# Designing a nanobody against Ras-GEF domain-containing family member 1B

Our target is the N-terminal Ras-GEF domain of human Ras-GEF domain-containing family member 1B.

Target sequence: HDNNLLSGSLEALIQHLVPNVDYYPDRTYIFTFLLSSRLFMHPYELMAKVCHLCVEHQRLSDPDSDKNQMRKIAPKILQLLTEWTETFPYDFRDERMMRNLKDLAHRIASGEEQTYRKNVQQMMQCLIRKL

Starting nanobody, numbered sequentially along the chain: QVQLQESGGGLVQPGGSLRLSCAASGFTVGNYMMYWVRQAPEKGLEWVSTIEPKGGLTYYKDSVKGRFTVSRDNAKNTLYLQMNSLKPEDAAQYYCATVVDVEEENVYRGQGTQVTVSS

Predicted structure:
């Protein structure tokens, strides 16, 4: 299943996918990169890298906060996850992909904002319906 | 039918230059992420360069940054890789590649073009 996948780093492209306080990627970039990245890695591998960078971007934006919380960038990360689950729902049939999604969603929902918890639940319900 | 056809490879001396072309048909090259990848003998495919849709950003593997330039001519539906200051480690079969559709058949690359660097 990985026999023709290429080793190598796409770090700049992956960083350009991940939001931060002052940046959200263009929708055309999201679609075209999510689609083409499967030349190089499985979706679950990309999601894992996204999760790592989300934590890093939150830490850089709010260095005094708990590193497991996504308070400053949570709305943008939720928006990215919603676009991913709506555009490529079948990526999440992979248990590893779903596990990575749930971990990031938990970090978003663990803050004090009830709005994020509700939005995460809605995103997950919509995804499950499509699976 | 989506097709990609690479050309422009050849034999050059270290320090030389080559310009690779990738002619595309069956899709509009300007609407997709387009990649240059290469394969040296007994190695896997290696990412070299990427260009975003619509004249967006370009990206390069660190070892080719400053020496290679990816570009696109939308009128000719053609992707290019200008390779300057070529080194022996750049010798490989070069391919352009993309994914055009979510269907299983949508991963495309051409037959490749050979770049050989020898003194």
């Amino acid at each position: 299943h990985d026999n023709n996948l290429l080793s190598g780093s796409l770090e700049a492209l992956i960083q350009h996918l991940v939001p931060n306080v002052d940046y959200y990627p263009d929708r055309t970039y999201i679609f075209t990169f999510l689609l083409s990245s499967r030349l190089f890695m499985h979706p679950y591998e990309l999601m894992a890298k996204v999760c790592h960078l989300c934590v890093e971007h939150q830490r850089l934006s709010d260095p005094d906060s708990d590193k497991n919380q996504m308070r400053k960038i949570a709305p943008k990360i939720l928006q990215l996850l919603t676009e991913w689950t709506e555009t490529f729902p079948y990526d999440f049939r992979d248990e590893r992909m779903m596990r990575n999604l749930k971990d990031l969603a938990h970090r978003i929902a663990s803050g004090e904002e009830q709005t994020y918890r509700k939005n995460v639940q809605q995103m997950m319900q919509c995804l499950i319906r499509k699976l | 039918q989506v097709q990609l056809q690479e050309s422009g490879g050849g034999l050059v001396q270290p320090g030389g230059s080559l310009r690779l072309s990738c002619a595309a048909s069956g899709f509009t090259v300007g609407n997709y992420m387009m990649y240059w990848v290469r394969q040296a003998p007994e190695k896997g495919l290696e990412w070299v360069s990427t260009i975003e849709p619509k004249g967006g950003l370009t990206y390069y593997k660190d070892s080719v940054k400053g020496r290679f330039t990816v570009s696109r001519d939308n009128a000719k539906n053609t992707l290019y890789l200008q390779m300057n200051s070529l080194k022996p480690e750049d010798a490989a079969q070069y391919y352009c590649a993309t994914v055009v559709d979510v269907e299983e058949e949508n991963v495309y690359r051409g037959q490749g073009t050979q770049v050989t660097v020898s003194s």

Every structure and every effect on binding here is computed, and none is measured.

1. We begin with L57H and Y59A in CDR2, plus V99Y in CDR3. The binder's Leu57 grazes target His16, Tyr59 rests on target Ala12 and Leu13, and Val99 sits against target Leu35, Ser36 and Leu39. In terms of predicted binding, this is a large step backward from the incumbent, our starting design. No reliable pose emerges. Lost aromatic surface at 59 or crowding at 99 could be responsible.

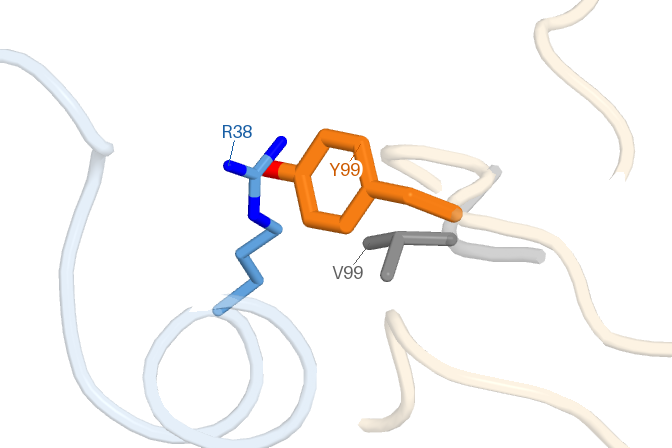
V99Y near target Arg38, with the old binder laid onto the new pose, the old side chain gray, the new one orange and the target blue. The close-ups each come from a single predicted structure, whose polar contacts are dashed; a bond that most other predictions lack is treated as absent in the text.

2. Now take E52H, Y59W and V102W. In CDR2, Glu52 meets target Tyr29 and Tyr59 covers target Ala12 and Leu13; in CDR3, Val102 touches target Leu35 and Phe88. Against the target, these make for an essentially unchanged binder in the prediction. His52 adds a hydrogen bond to target Asp26, Trp59 adds target His16 and Tyr29, and Trp102 adds target Arg38 and Tyr90. So more contact need not mean a better design.

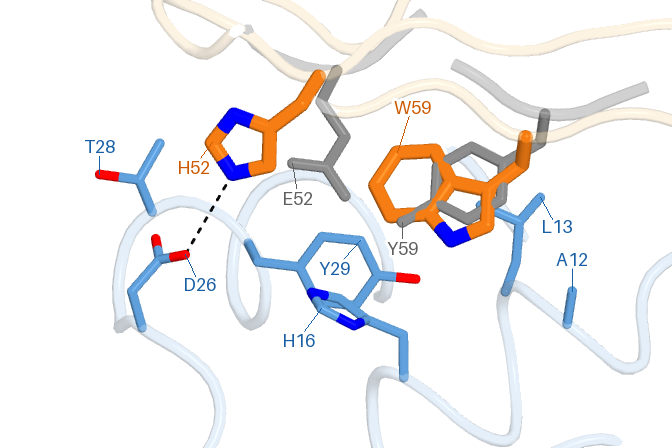
Y59W and E52H with target Ala12, Leu13, His16, Asp26 and Tyr29.

3. Next come E52L, L57T and V107I, where the old residues touch target Tyr29, His16 (faintly) and Leu39, respectively. This mutant on the target: probable impairment, as modelled. Leu52 and CDR3's Ile107 keep their partners, but Thr57 has no stable contact and Tyr59 loses target Ala12. New hydrogen bonds to the backbone of target His1 and Asn4 apparently fail to compensate.

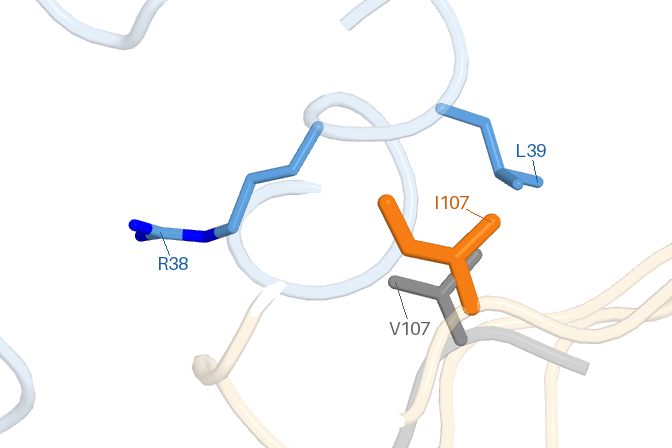
V107I beside target Arg38 and Leu39.

4. Consider L57G, V99A and V107I. Leu57 skims target His16, Val99 lies on target Leu35, Ser36 and Leu39, and Val107 shares that Leu39. Under these replacements, predicted affinity moves sharply downward. The binder docks differently, with Ala99 on target Thr32 and Leu35, and Ile107 on target Leu35 and Leu39. Shrinking Val99 may remove an anchor on this helix, though it is not tested alone.

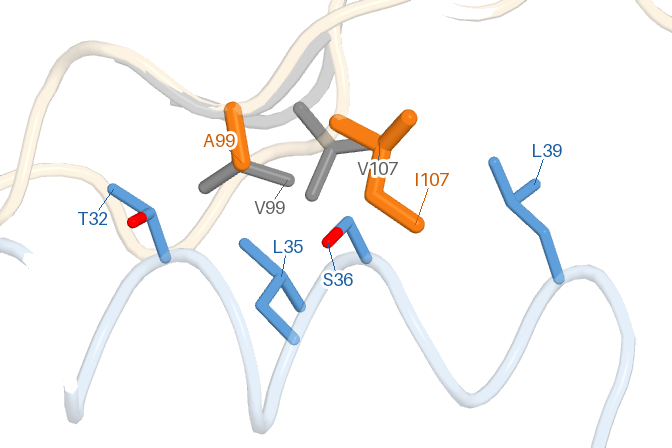
V99A and V107I with target Thr32, Leu35, Ser36 and Leu39, the old binder laid onto the new pose.

5. Here we have E52L, V102P and E105Q. Glu52 touches target Tyr29, Val102 touches target Leu35 and Phe88, and CDR3's Glu105 has no lasting partner. Honestly, this mutant looks like an improvement in the prediction, and it becomes the incumbent. The pose shifts: Pro102 meets target Phe31, while Leu52 and Gln105 make only glancing contacts. In the framework, Leu45 reaches target Leu39 and Tyr60 forms a backbone hydrogen bond with target Gly8. A stiffer loop or the removal of two negative charges might favor this seating.

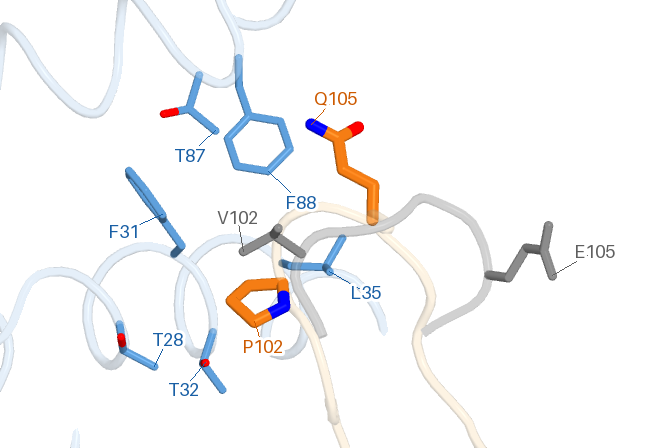
V102P and E105Q with target Phe31, Leu35, Thr87 and Phe88, the old binder laid onto the new pose.

6. From there we try T58H, Y59T and P102I. CDR2's Thr58 makes a backbone hydrogen bond with target Gly8; Tyr59 covers target Gly8, Ala12 and Leu13 and hydrogen-bonds to target His16; Pro102 touches target Phe31. In terms of computed binding, this is neither a gain nor a loss. Thr59 lacks the His16 bond, but His58 pairs with the backbone of target Leu6 and Gly8, and Ile102 meets target Thr28 and Phe31. Gains and losses may cancel.

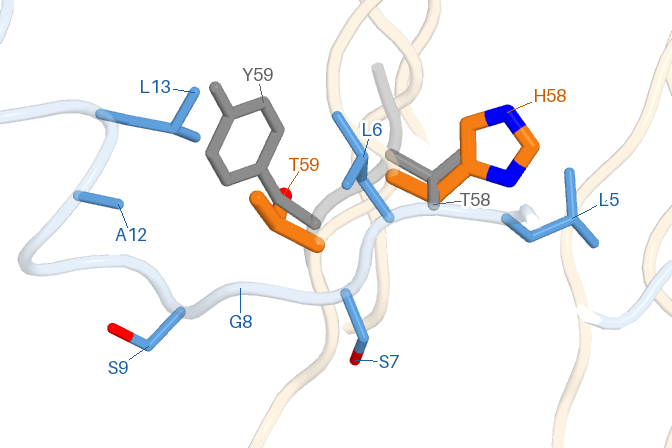
Y59T and T58H with target Leu5, Leu6, Gly8, Ser9 and Leu13.

7. Take Y35V alone, in CDR1. Tyr35 hydrogen-bonds to target Ser36 and leans on target Phe40. Against the target, the replacement is predicted to make for an unchanged binder. Val35 holds no steady contact, while Met33 gains target Thr32 and Gln105 bonds to the backbone of target Thr87. Such adjustments may cover for the missing ring. The incumbent keeps Tyr35.

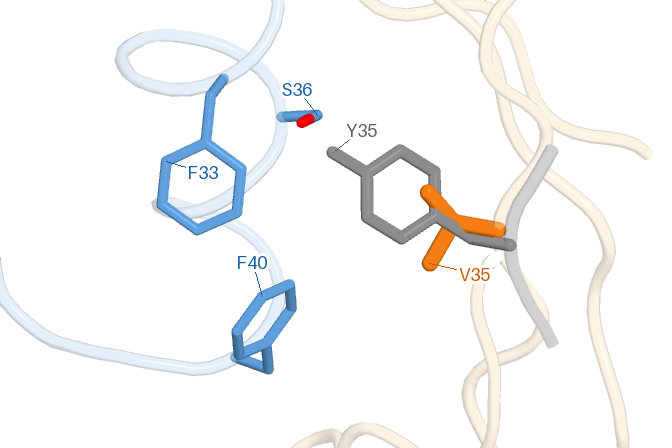
Y35V with target Phe33, Ser36 and Phe40.

8. Y59I replaces the tyrosine that lies across target Gly8, Ala12 and Leu13 and bonds to target His16. Y59I on the target: severe predicted impairment. The binder finds no convincing placement. This time we can blame one replacement, and the likely lesson is that a branched hydrocarbon cannot stand in for a flat ring with a polar tip.

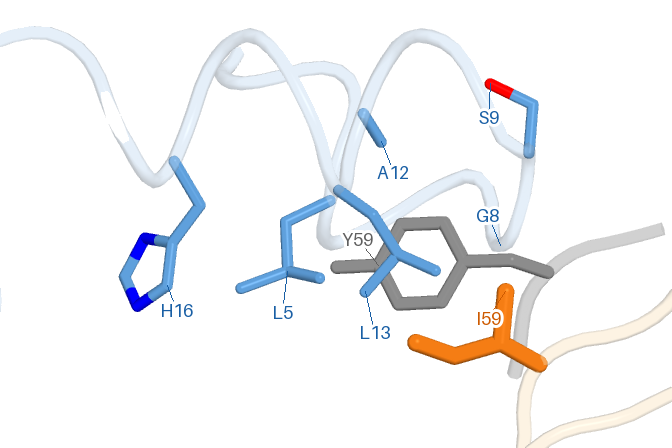
Y59I with target Gly8, Ala12, Leu13 and His16.

9. Now come L52Y, P102T and N106Q. Leu52 brushes target Leu13 and His16, Pro102 rests on target Phe31, and CDR3's Asn106 brushes target Leu35. Under this combination, expected affinity moves far downward. We have no dependable pose to inspect, so crowding at 52 and a loosened loop at 102 remain guesses.

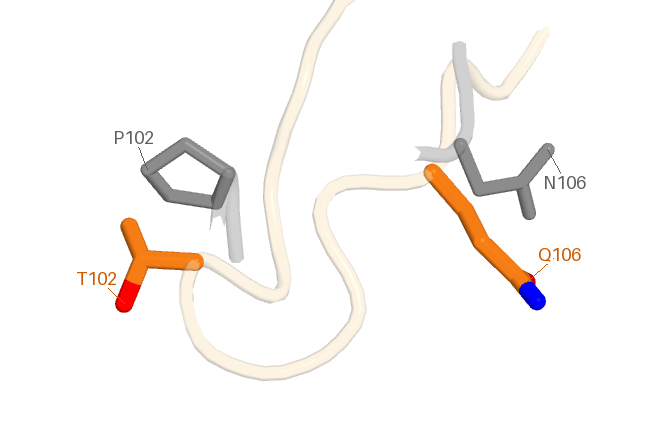
P102T and N106Q, the old binder laid onto the new pose, with no target residue close enough to draw.

10. This mutant carries Y35S, Y59Q and Q105Y. The tyrosines hydrogen-bond to target Ser36 and His16, respectively, and Gln105 grazes target Leu35, Thr87 and Phe88. Honestly, it looks like a big step backward in predicted binding. Its placement is too uncertain to give contacts. Given Y59I, losing Tyr59 is the natural suspect.

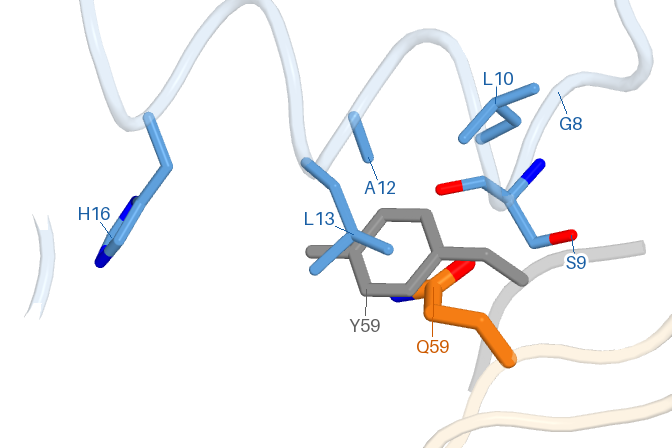
Y59Q with target Gly8, Ala12, Leu13 and His16.

11. At the same positions, starting from the same contacts, we try Y35L, Y59M and Q105Y. In terms of modelled binding, this is a step backward from the incumbent. Tyr105 engages target Phe31, Thr87 and Phe88, but both former tyrosine positions lose their hydrogen bonds. Met59 retains only target Leu13 and His16, and Tyr60 loses its bond to target Gly8. Those losses plausibly outweigh the new CDR3 contacts.

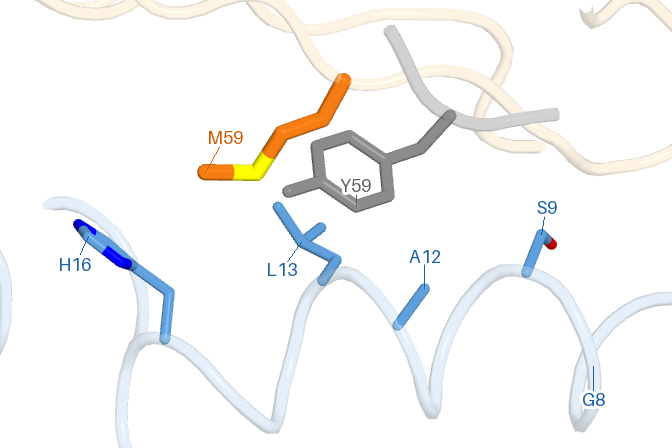
Y59M with target Gly8, Ala12, Leu13 and His16.

12. Next are G30R, Y32H and V107I. Gly30 and Tyr32, in CDR1, have no persistent target contact, and Val107 touches target Leu35. Against the target, these are predicted to make for a better binder, our new incumbent. Arg30 and His32 remain unengaged, while Ile107 spans target Leu35, Ser36 and Leu39. Its extra carbon may fill space between the leucines. Remember, though, that V107I is never isolated and also appears in mutants 3 and 4.

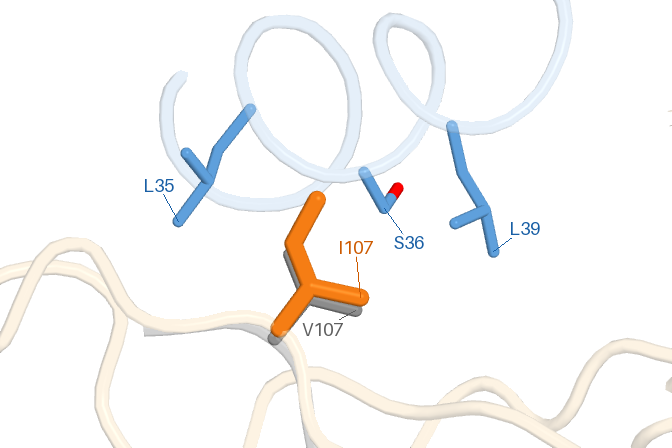
V107I with target Leu35, Ser36 and Leu39.

13. M33F changes a CDR1 methionine nestled against target Tyr29 and Phe33. M33F on the target: predicted impairment. The new ring keeps target Tyr29 but trades target Phe33 for Thr32, and framework Trp47 loses target Ser9 and Leu13. A flexible chain seems to fit where a rigid ring disturbs the surrounding packing.

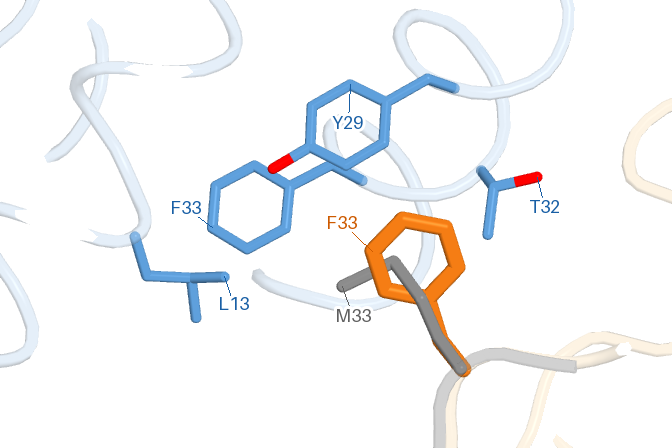
M33F with target Leu13, Tyr29, Thr32 and Phe33.

14. Within CDR3, consider P102T, Q105Y and I107A. Pro102 meets target Phe31, Gln105 skims target Leu35, Thr87 and Phe88, and Ile107 covers target Leu35, Ser36 and Leu39. Under these replacements, computed affinity moves steeply downward. No trustworthy pose remains. Giving up both proline's rigidity and isoleucine's bulk could unseat the loop.

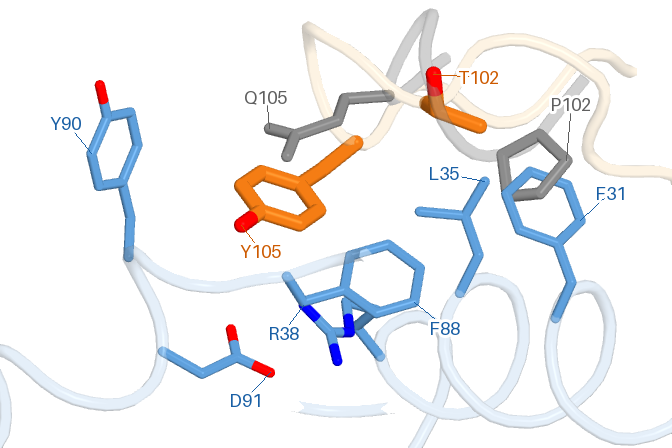
Q105Y and P102T with target Phe31, Leu35, Arg38 and Phe88, the old binder laid onto the new pose.

15. We turn to H32Y, Q105H and N106Q. His32 has no regular partner, Gln105 and Asn106 both graze target Leu35, and Gln105 also skims target Thr87 and Phe88. Honestly, this mutant looks like a wash in the prediction. His105 settles on target Phe31 and Phe88, while the other two positions engage no more than before. The contacts do not explain why the added packing brings nothing.

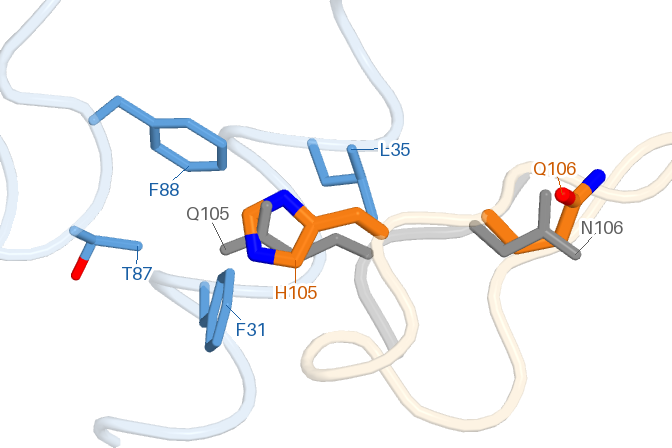
Q105H and N106Q with target Phe31, Leu35, Thr87 and Phe88.

16. Now take Y59Q, V99S and I107F. Tyr59 covers target Gly8, Ala12, Leu13 and His16, while Val99 and Ile107 together cover target Thr32, Leu35, Ser36 and Leu39. In terms of predicted binding, this is a major step backward from the incumbent. There is no credible pose, perhaps because both patches are disturbed at once.

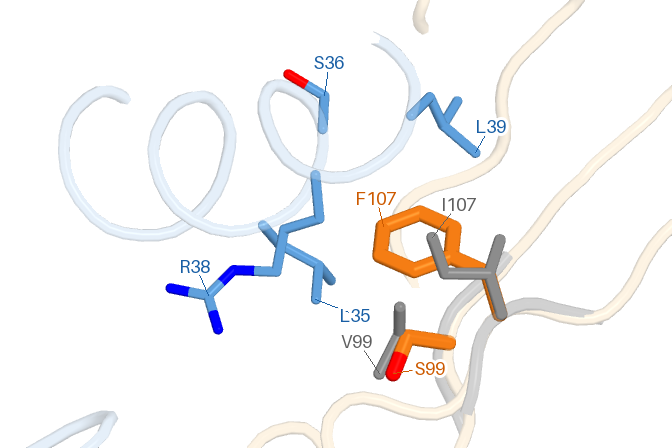
I107F and V99S with target Leu35, Ser36, Arg38 and Leu39, the old binder laid onto the new pose.

17. Here are Y35L, T58N and I107L. Tyr35 contacts target Ser36 and Phe40, Thr58 now only brushes target Gly8, and Ile107 lies on target Leu35, Ser36 and Leu39. Against the target, these make for a worse binder, as computed. Leu107 keeps the same partners, but binder Leu35 lacks the hydrogen bond, Val99 loses target Ser36, and Pro102 loses target Phe31. Since Y35V is tolerated, disturbed CDR3 packing may matter more than the lost tyrosine.

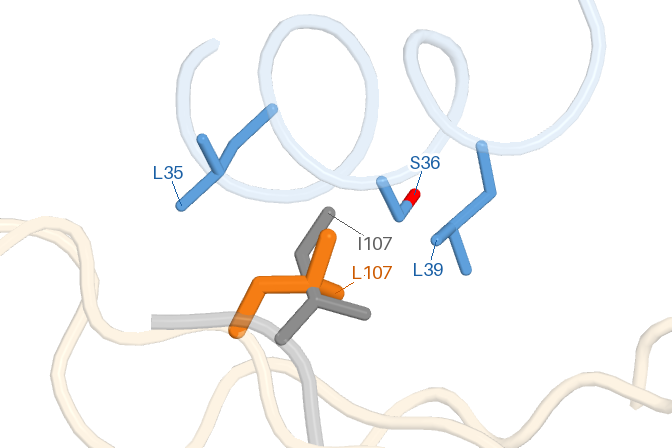
I107L with target Leu35, Ser36 and Leu39.

18. Q105M replaces the glutamine that lightly touches target Leu35, Thr87 and Phe88. Q105M on the target: slight predicted improvement, giving a new incumbent. Met105 rests against target Phe88, and Leu52 closes onto target His16. A nonpolar, sulfur-bearing chain probably suits the phenylalanine ring better than an amide does.

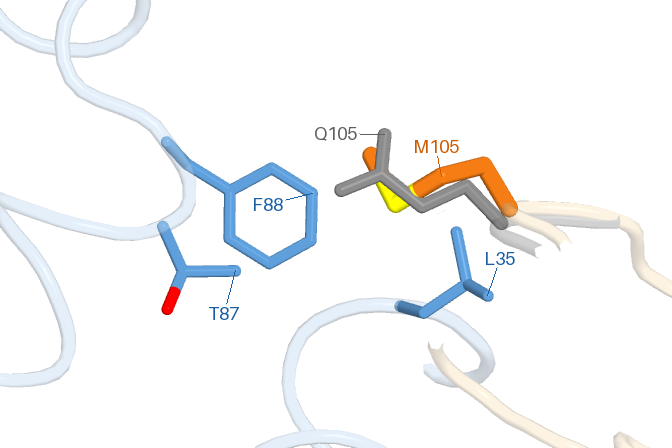
Q105M with target Leu35, Thr87 and Phe88.

19. L57Y changes the CDR2 leucine that just reaches target His16. Under L57Y, predicted affinity does not appreciably move, and the incumbent stays. Tyr57 finds no stable partner, framework Lys65 gains a hydrogen bond to target Ser7, and Leu52 loses target His16. Position 57 seems too peripheral for a ring to help.

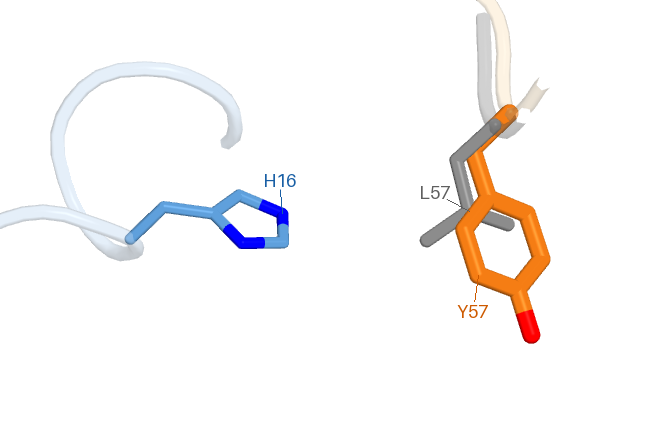
L57Y near target His16.

The best design overall is mutant 18, which differs from the start by G30R, Y32H, E52L, V102P, E105M and V107I. It is predicted to bind far better than the starting nanobody, with a confidently modelled interface.

Its sequence: QVQLQESGGGLVQPGGSLRLSCAASGFTVRNHMMYWVRQAPEKGLEWVSTILPKGGLTYYKDSVKGRFTVSRDNAKNTLYLQMNSLKPEDAAQYYCATVVDPEEMNIYRGQGTQVTVSS

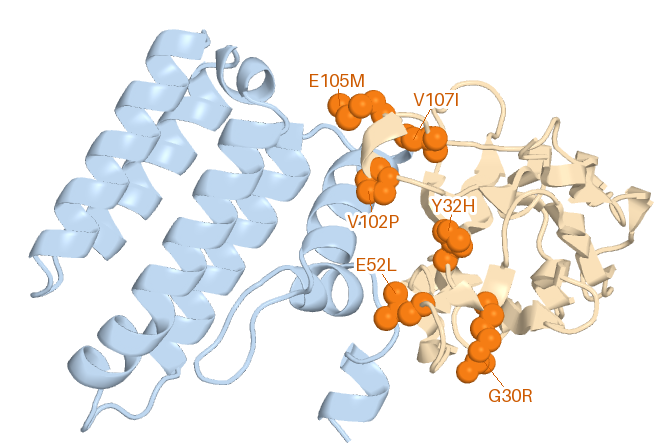
The whole final complex, with the target pale blue, the binder pale orange and the side chains that differ from the start as orange spheres.

So what does this target want? The predictions favor a largely nonpolar surface laid across its helices. Framework Val37 and Leu45 meet target Leu39, and Trp47 covers target Ser9, Leu10, Leu13 and Phe40, although no mutant tests these positions. In CDR2, the predictions favor Tyr59, whose ring covers target Ala12 and Leu13 and whose hydroxyl can bond to target His16, beside the backbone bond from Tyr60 to target Gly8. Tryptophan and threonine at 59 are tolerated in combination with other replacements. In CDR1, flexible Met33 is preferred, while Tyr35 can give way to valine.

In CDR3, the predictions favor moderately sized nonpolar side chains: Val99 and Ile107 along target Thr32, Leu35, Ser36 and Leu39, Pro102 on target Phe31, and Met105 on target Phe88. They argue directly against isoleucine at binder position 59 and phenylalanine at 33. With less certainty, because the replacements come in groups, they also discourage alanine, glutamine or methionine at 59, alanine, serine or tyrosine at 99, threonine at 102, tyrosine at 105, and alanine, leucine or phenylalanine at 107.